# Redesigning a minibinder for an HMG box protein, one swap at a time

The target is an HMG box domain-containing protein from Diversispora epigaea.

Target sequence: MNSFDTLLANINRNNIHPPPEIEEVLNFFNSKKPMRDYNRCHTYKIFRYSVAKECKRIGEFNAILIGRTTNHLWNTSTSQEKAEYFNLAQRLYKKNKIYPTRRSSERKSITTVI

Starting binder sequence: MSEEEIERIAERLIERYRPYLKNPDAEDVMDFASDVYKEAKGEITFDEAIEIALQYLGPYIGKNYEEILRQYRKARQ

Every structure here is a computed model, and every binding outcome is a prediction rather than a measurement.

## Step 1: Tyr20 to Arg

Should you prioritize Tyr20 to Arg when choosing which binders to make?

Result: No, predicted binding falls sharply.

In a binder loop, Tyr20 rests against target Arg36. With arginine there, the binder cannot be placed reliably, possibly because the two positive charges repel. The starting design remains the parent sequence, the best so far, on which the next swap is made.

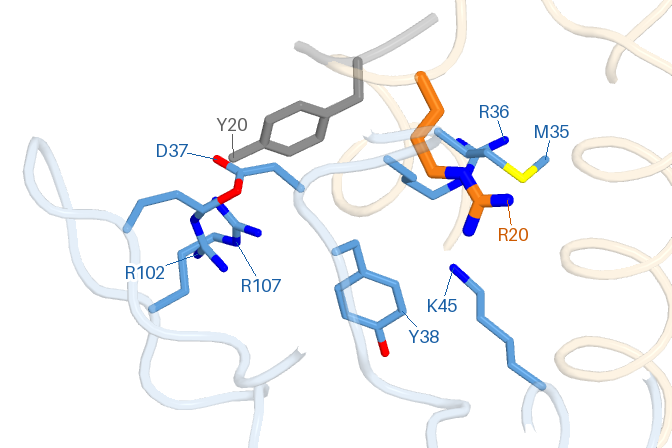
Tyr20 to Arg overlaid on the earlier pose, with the old side chain gray, the new one orange, and target residues including Met35, Arg36 and Tyr38 blue. In every panel, a dashed line is a polar contact in that particular model; only those that persist from model to model count as bonds in the text.

## Step 2: Ile14 to Leu

Does the Ile14 to Leu variant gain or lose affinity?

Result: Neither; predicted affinity is about the same.

Neither side chain makes lasting contact with the target from this spot in the binder's first helix. The swap is not kept.

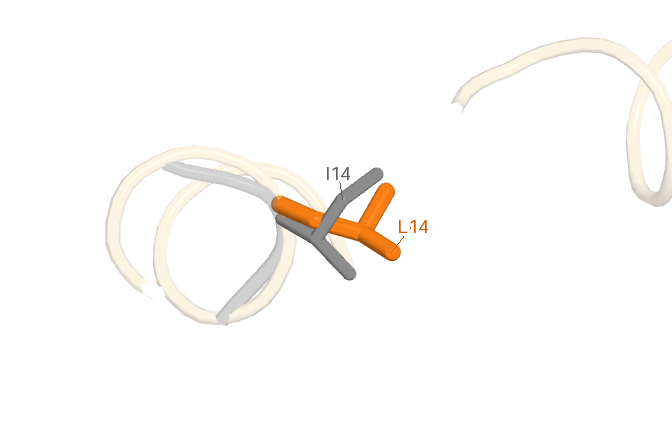
Ile14 to Leu, with the old binder overlaid on the new pose and no target residue near enough to draw.

## Step 3: Tyr72 to Met

Does Tyr72 to Met impair binding?

Result: Yes, predicted binding is impaired.

Both side chains meet target Ile64 from the binder's fourth helix. Elsewhere, contacts form with target Ala63 and His42, but binder Phe46 and Ile50 come away from target Arg68, which may be the greater cost. Tyr72 stays.

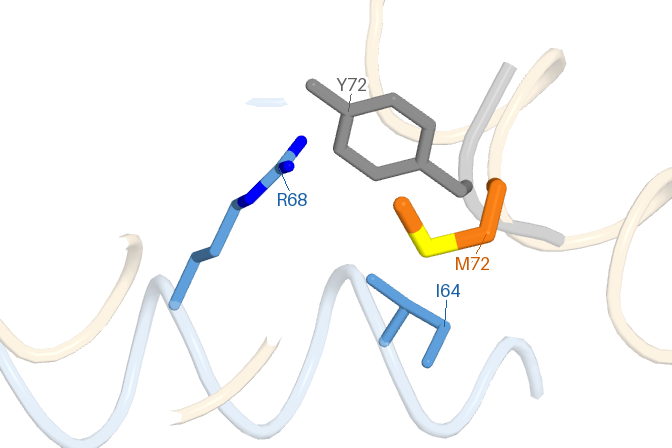
Tyr72 to Met beside target Ile64 and Arg68.

## Step 4: Arg76 to Met

Does Arg76 to Met strengthen binding?

Result: Yes, predicted binding is much stronger.

Arg76, in the binder's fourth helix, has no stable partner, whereas methionine lies against target Arg68. The swap plausibly removes charge repulsion and gives that arginine's hydrocarbon stem a nonpolar neighbor. Binder Arg16 also meets target Arg40, while binder Tyr72 leaves target Ile64. Met76 joins the parent sequence.

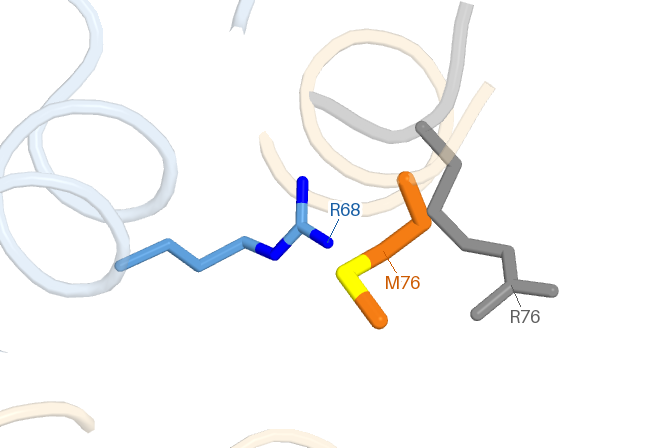
Arg76 to Met beside target Arg68.

## Step 5: Gln71 to His

What is your verdict on Gln71 to His: tighter, looser or the same?

Result: Looser, by prediction.

In the binder's fourth helix, histidine preserves glutamine's contacts with target Asn62. It loses the hydrogen bond to the backbone of target Ala63 and the contact with target Ile64. Other contacts change too, so the cause is uncertain. Gln71 stays.

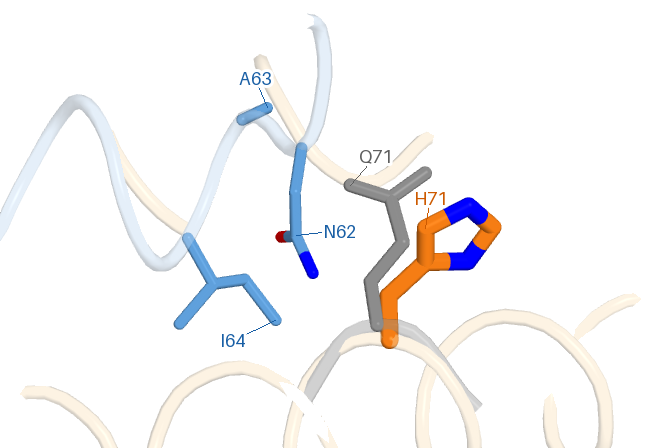
Gln71 to His beside target Asn62, Ala63 and Ile64.

## Step 6: Glu39 to Asp

Is Glu39 to Asp a neutral change for binding?

Result: Yes, it is predicted to be about neutral.

Glu39, in the binder's second helix, only grazes target Arg40, and the shorter aspartate has no lasting contact. There seems to be little to lose. The parent sequence stands.

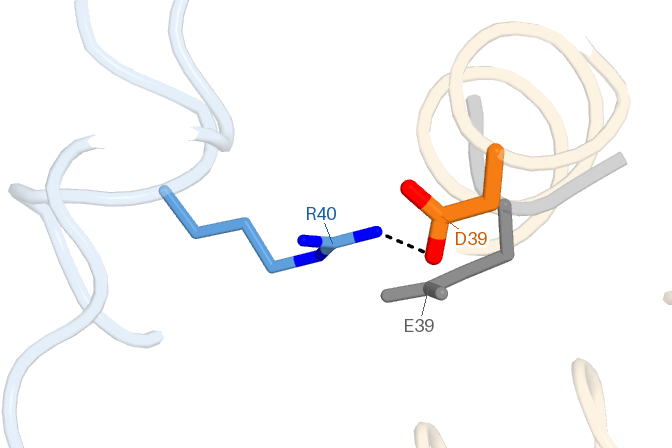
Glu39 to Asp near target Arg40.

## Step 7: Glu27 to Asp

Does Glu27 to Asp deserve priority among the binders you make?

Result: Not particularly; predicted binding hardly moves.

Glu27, in the binder's second helix, forms a salt bridge with target Lys32. Aspartate merely brushes target Lys32, Arg48 and Ala63, but keeping a negative charge near those basic side chains may be enough. The swap is set aside.

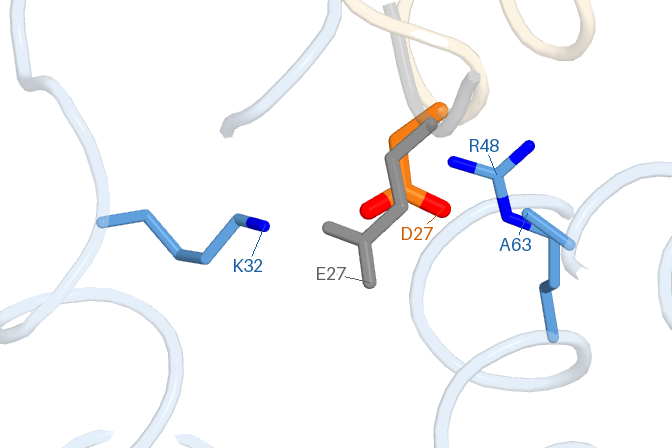
Glu27 to Asp near target Lys32, Arg48 and Ala63.

## Step 8: Met30 to Phe

Does the Met30 to Phe variant gain or lose affinity?

Result: It is predicted to lose a great deal.

Met30, in the binder's second helix, nestles against target Ile64 and Gly67. Phenylalanine yields no dependable model of the complex. A rigid ring probably cannot fit where flexible methionine approaches the target helix so closely. Met30 stays.

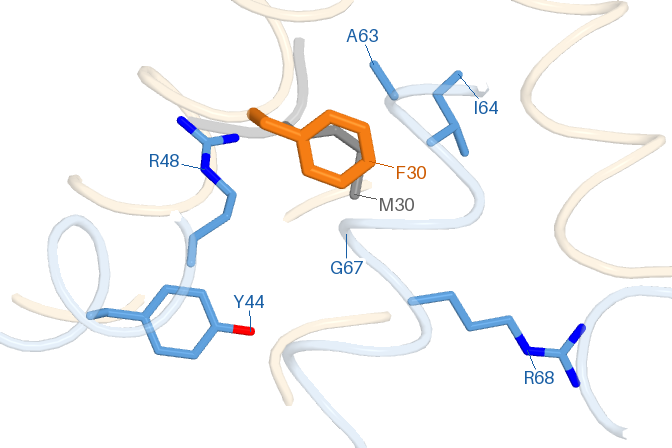
Met30 to Phe among target Tyr44, Ala63, Ile64 and Gly67.

## Step 9: Glu27 to Ala

Does Glu27 to Ala impair binding?

Result: Yes, modeled binding suffers.

The salt bridge to target Lys32 disappears, alanine only skims target Arg36, Arg48 and Ala63, and the binder shifts. Since aspartate also loses the bridge yet is tolerated, negative charge seems to matter more than that particular pairing. Glu27 stays.

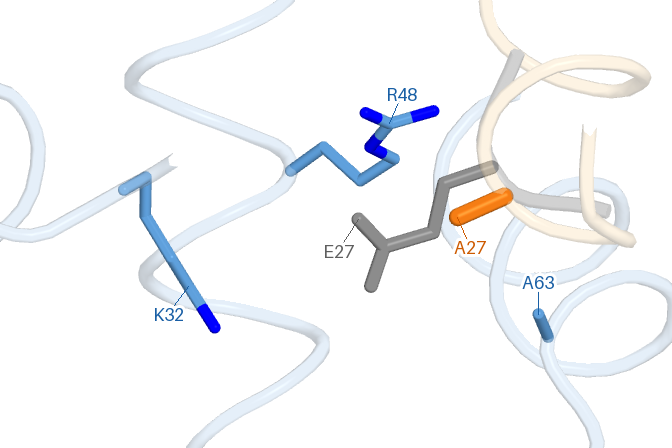
Glu27 to Ala near target Lys32, Arg48 and Ala63.

## Step 10: Asp25 to Phe

Does Asp25 to Phe strengthen binding?

Result: No, predicted binding gets weaker.

Asp25, in a binder loop, lightly touches target Lys33, while phenylalanine finds no steady partner. The swap may give up a loose electrostatic attraction without burying the ring against the target in return. It is dropped.

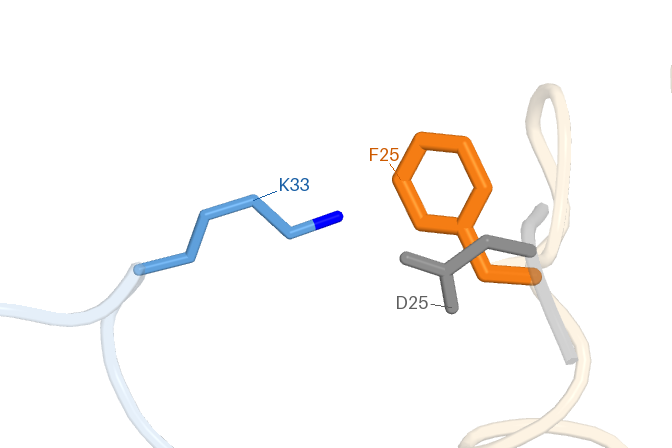
Asp25 to Phe near target Lys33.

## Step 11: Asp31 to Arg

What is your verdict on Asp31 to Arg: tighter, looser or the same?

Result: Far looser, by prediction.

Asp31, in the binder's second helix, forms a salt bridge with target Arg48. With arginine, no convincing bound arrangement emerges. Reversing the charge likely turns attraction into repulsion in this basic patch. Asp31 stays.

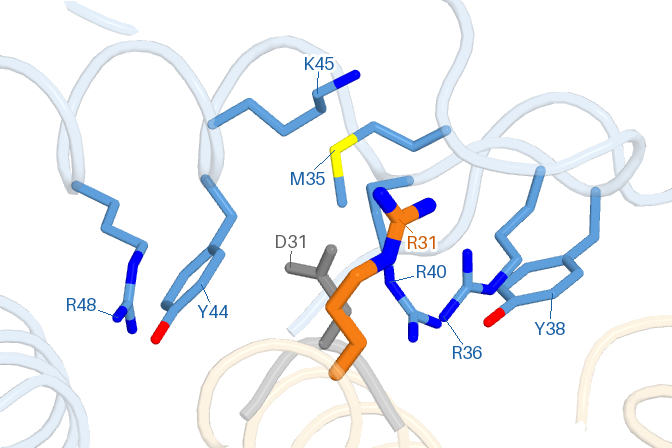
Asp31 to Arg among target Arg36, Lys45 and Arg48.

## Step 12: Lys38 to Ile

Is Lys38 to Ile a neutral change for binding?

Result: No, it is predicted to be beneficial.

Lys38, in the binder's second helix, touches target Ile110, whereas isoleucine settles against target His42 and Tyr44. The binder shifts, its Asp35 pairing with target Lys45 and its Tyr37 meeting target Tyr44, while its Glu27 leaves target Lys32. A nonpolar side chain probably suits these rings, in their positive surroundings, better than lysine does. Ile38 joins the parent sequence.

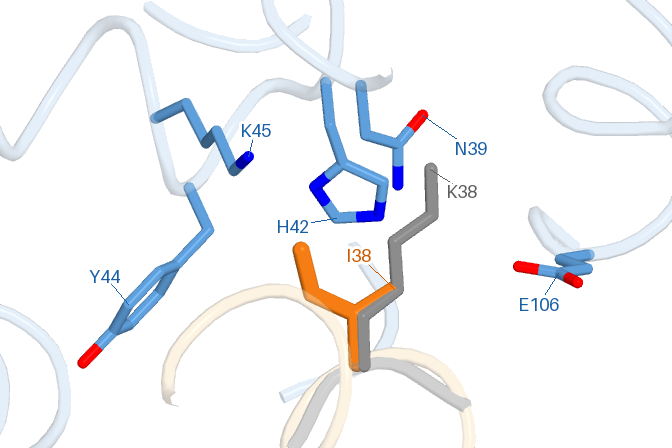
Lys38 to Ile near target His42, Tyr44 and Lys45, with the old binder overlaid on the new pose.

## Step 13: Phe46 to Glu

Should you prioritize Phe46 to Glu?

Result: There is no particular reason to; expected binding is about the same.

Phe46, in the binder's third helix, lies across target Tyr44, Gly67, Arg68 and Asn71. Glutamate keeps the Asn71 contact and hydrogen-bonds to Tyr44. That bond and a complementary charge may offset the lost packing. Phe46 stays.

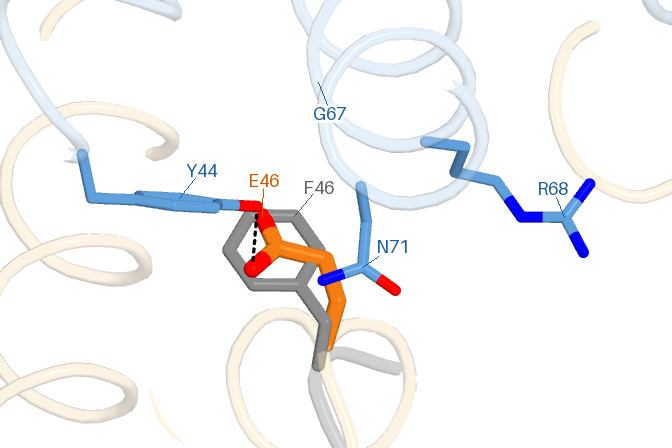
Phe46 to Glu beside target Tyr44, Gly67, Arg68 and Asn71.

## Step 14: Asp47 to Glu

Does Asp47 to Glu impair binding?

Result: Yes, computed binding is impaired.

Either acid forms a salt bridge from the binder's third helix to target Arg68. Among other changes, however, binder Tyr37 loses its contact with target Tyr44 and its hydrogen bond to target Asn71. The extra length may disturb the surrounding fit. Asp47 stays.

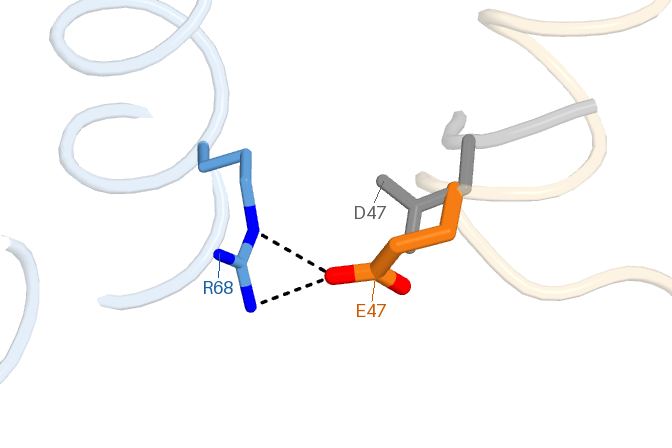
Asp47 to Glu beside target Arg68.

## Step 15: Ser34 to Thr

Does Ser34 to Thr hurt binding?

Result: No, it improves predicted binding.

Ser34, in the binder's second helix, touches target Tyr44. Threonine keeps that contact and reaches target Lys45, as binder Ile38 now does too, although binder Phe46 leaves Tyr44. The added methyl group plausibly fills a small gap. Thr34 joins the parent sequence.

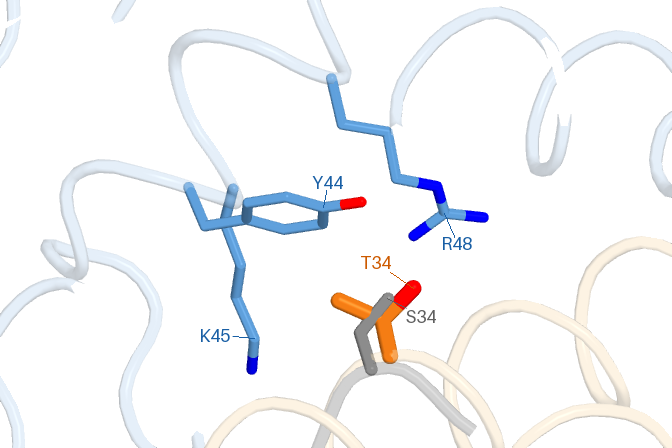
Ser34 to Thr beside target Tyr44, Lys45 and Arg48.

## Step 16: Tyr20 to Asn

Does Tyr20 to Asn strengthen binding?

Result: No, predicted binding stays about the same.

Binder Tyr20 now rests on target Pro34 and Met35, and asparagine retains only the Met35 contact. The ring appears dispensable, suggesting that the trouble in step 1 comes from introducing arginine. Tyr20 stays.

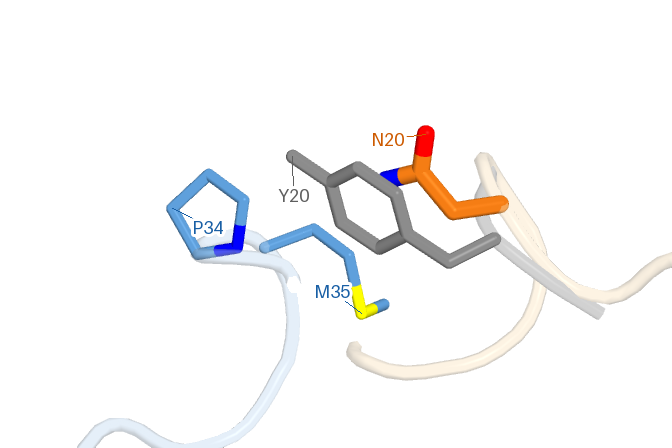
Tyr20 to Asn beside target Pro34 and Met35.

## Step 17: Ile68 to Val

What is your verdict on Ile68 to Val: tighter, looser or the same?

Result: About the same, by prediction.

From the binder's fourth helix, both side chains only graze target Ile64, so trimming one carbon probably costs little. The parent sequence stands.

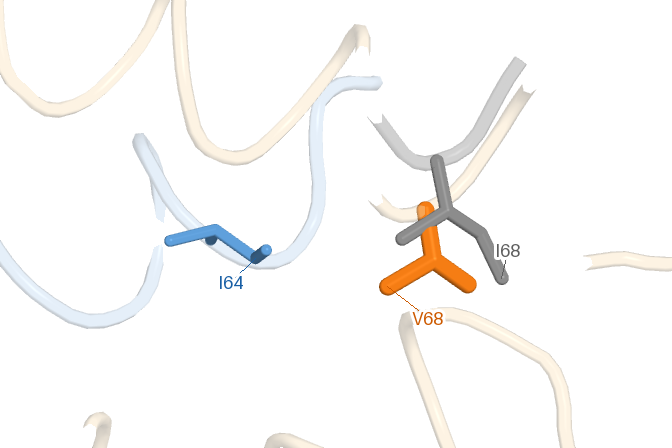
Ile68 to Val near target Ile64.

## Step 18: Gln71 to Tyr

Is Gln71 to Tyr a neutral change for binding?

Result: Yes, it is expected to be roughly neutral.

Like histidine, tyrosine keeps the contacts with target Asn62 and loses the hydrogen bond to target Ala63. Unlike histidine, it leans on target Ile64, which may compensate. Gln71 stays.

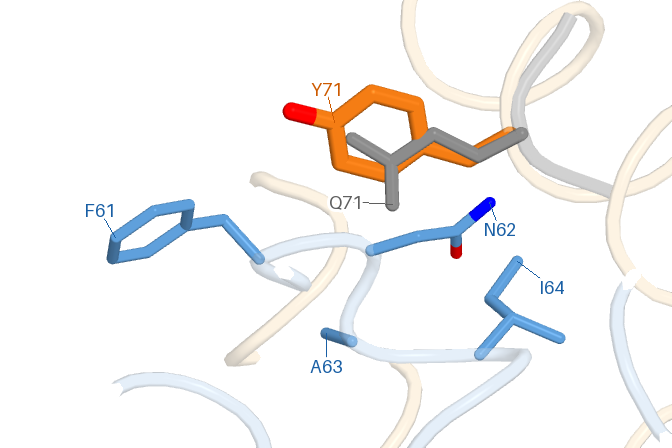
Gln71 to Tyr beside target Asn62, Ala63 and Ile64.

## The resulting design

The best design carries Arg76 to Met, Lys38 to Ile and Ser34 to Thr. It is predicted to bind far better than the starting binder, with a confidently modeled interface.

Final binder sequence: MSEEEIERIAERLIERYRPYLKNPDAEDVMDFATDVYIEAKGEITFDEAIEIALQYLGPYIGKNYEEILRQYRKAMQ

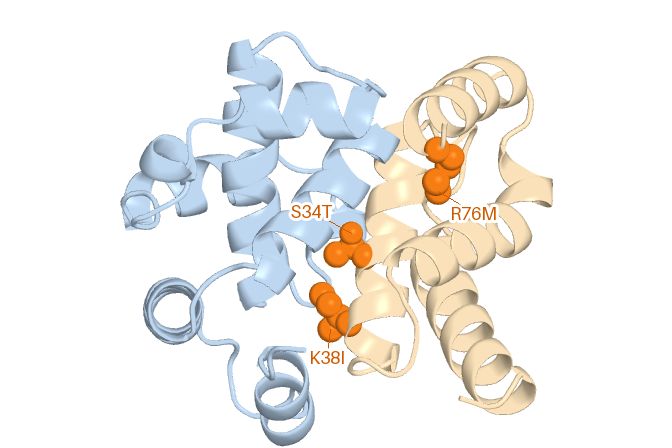
The whole final complex, with the target pale blue, the binder pale orange, and the changed side chains Thr34, Ile38 and Met76 as orange spheres.

## What this target wants from a binder

The predictions favor acidic side chains facing this target's many lysines and arginines. In the final model, binder Asp31 pairs with target Lys32, Arg36 and Arg48, binder Asp28 with target Lys33 and Arg36, and binder Asp35 with target Lys45. Binder Asp47 pairs with target Arg68 and is preferred to glutamate. Negative charge also seems useful at binder positions 25 and 27.

They also favor snug, uncharged packing. That means flexible Met30 against target Ala63, Ile64 and Gly67, branched Thr34 and Ile38 against target Tyr44 and Lys45, and Met76, the largest predicted gain, against target Arg68. Binder position 71 accepts glutamine or tyrosine, position 46 phenylalanine or glutamate, and position 20 tyrosine or asparagine.

Above all, the predictions argue against positive charge at binder positions 20, 31, 38 and 76, and against a bulky ring at 30. They also disfavor phenylalanine at 25, alanine at 27, histidine at 71 and methionine in place of Tyr72.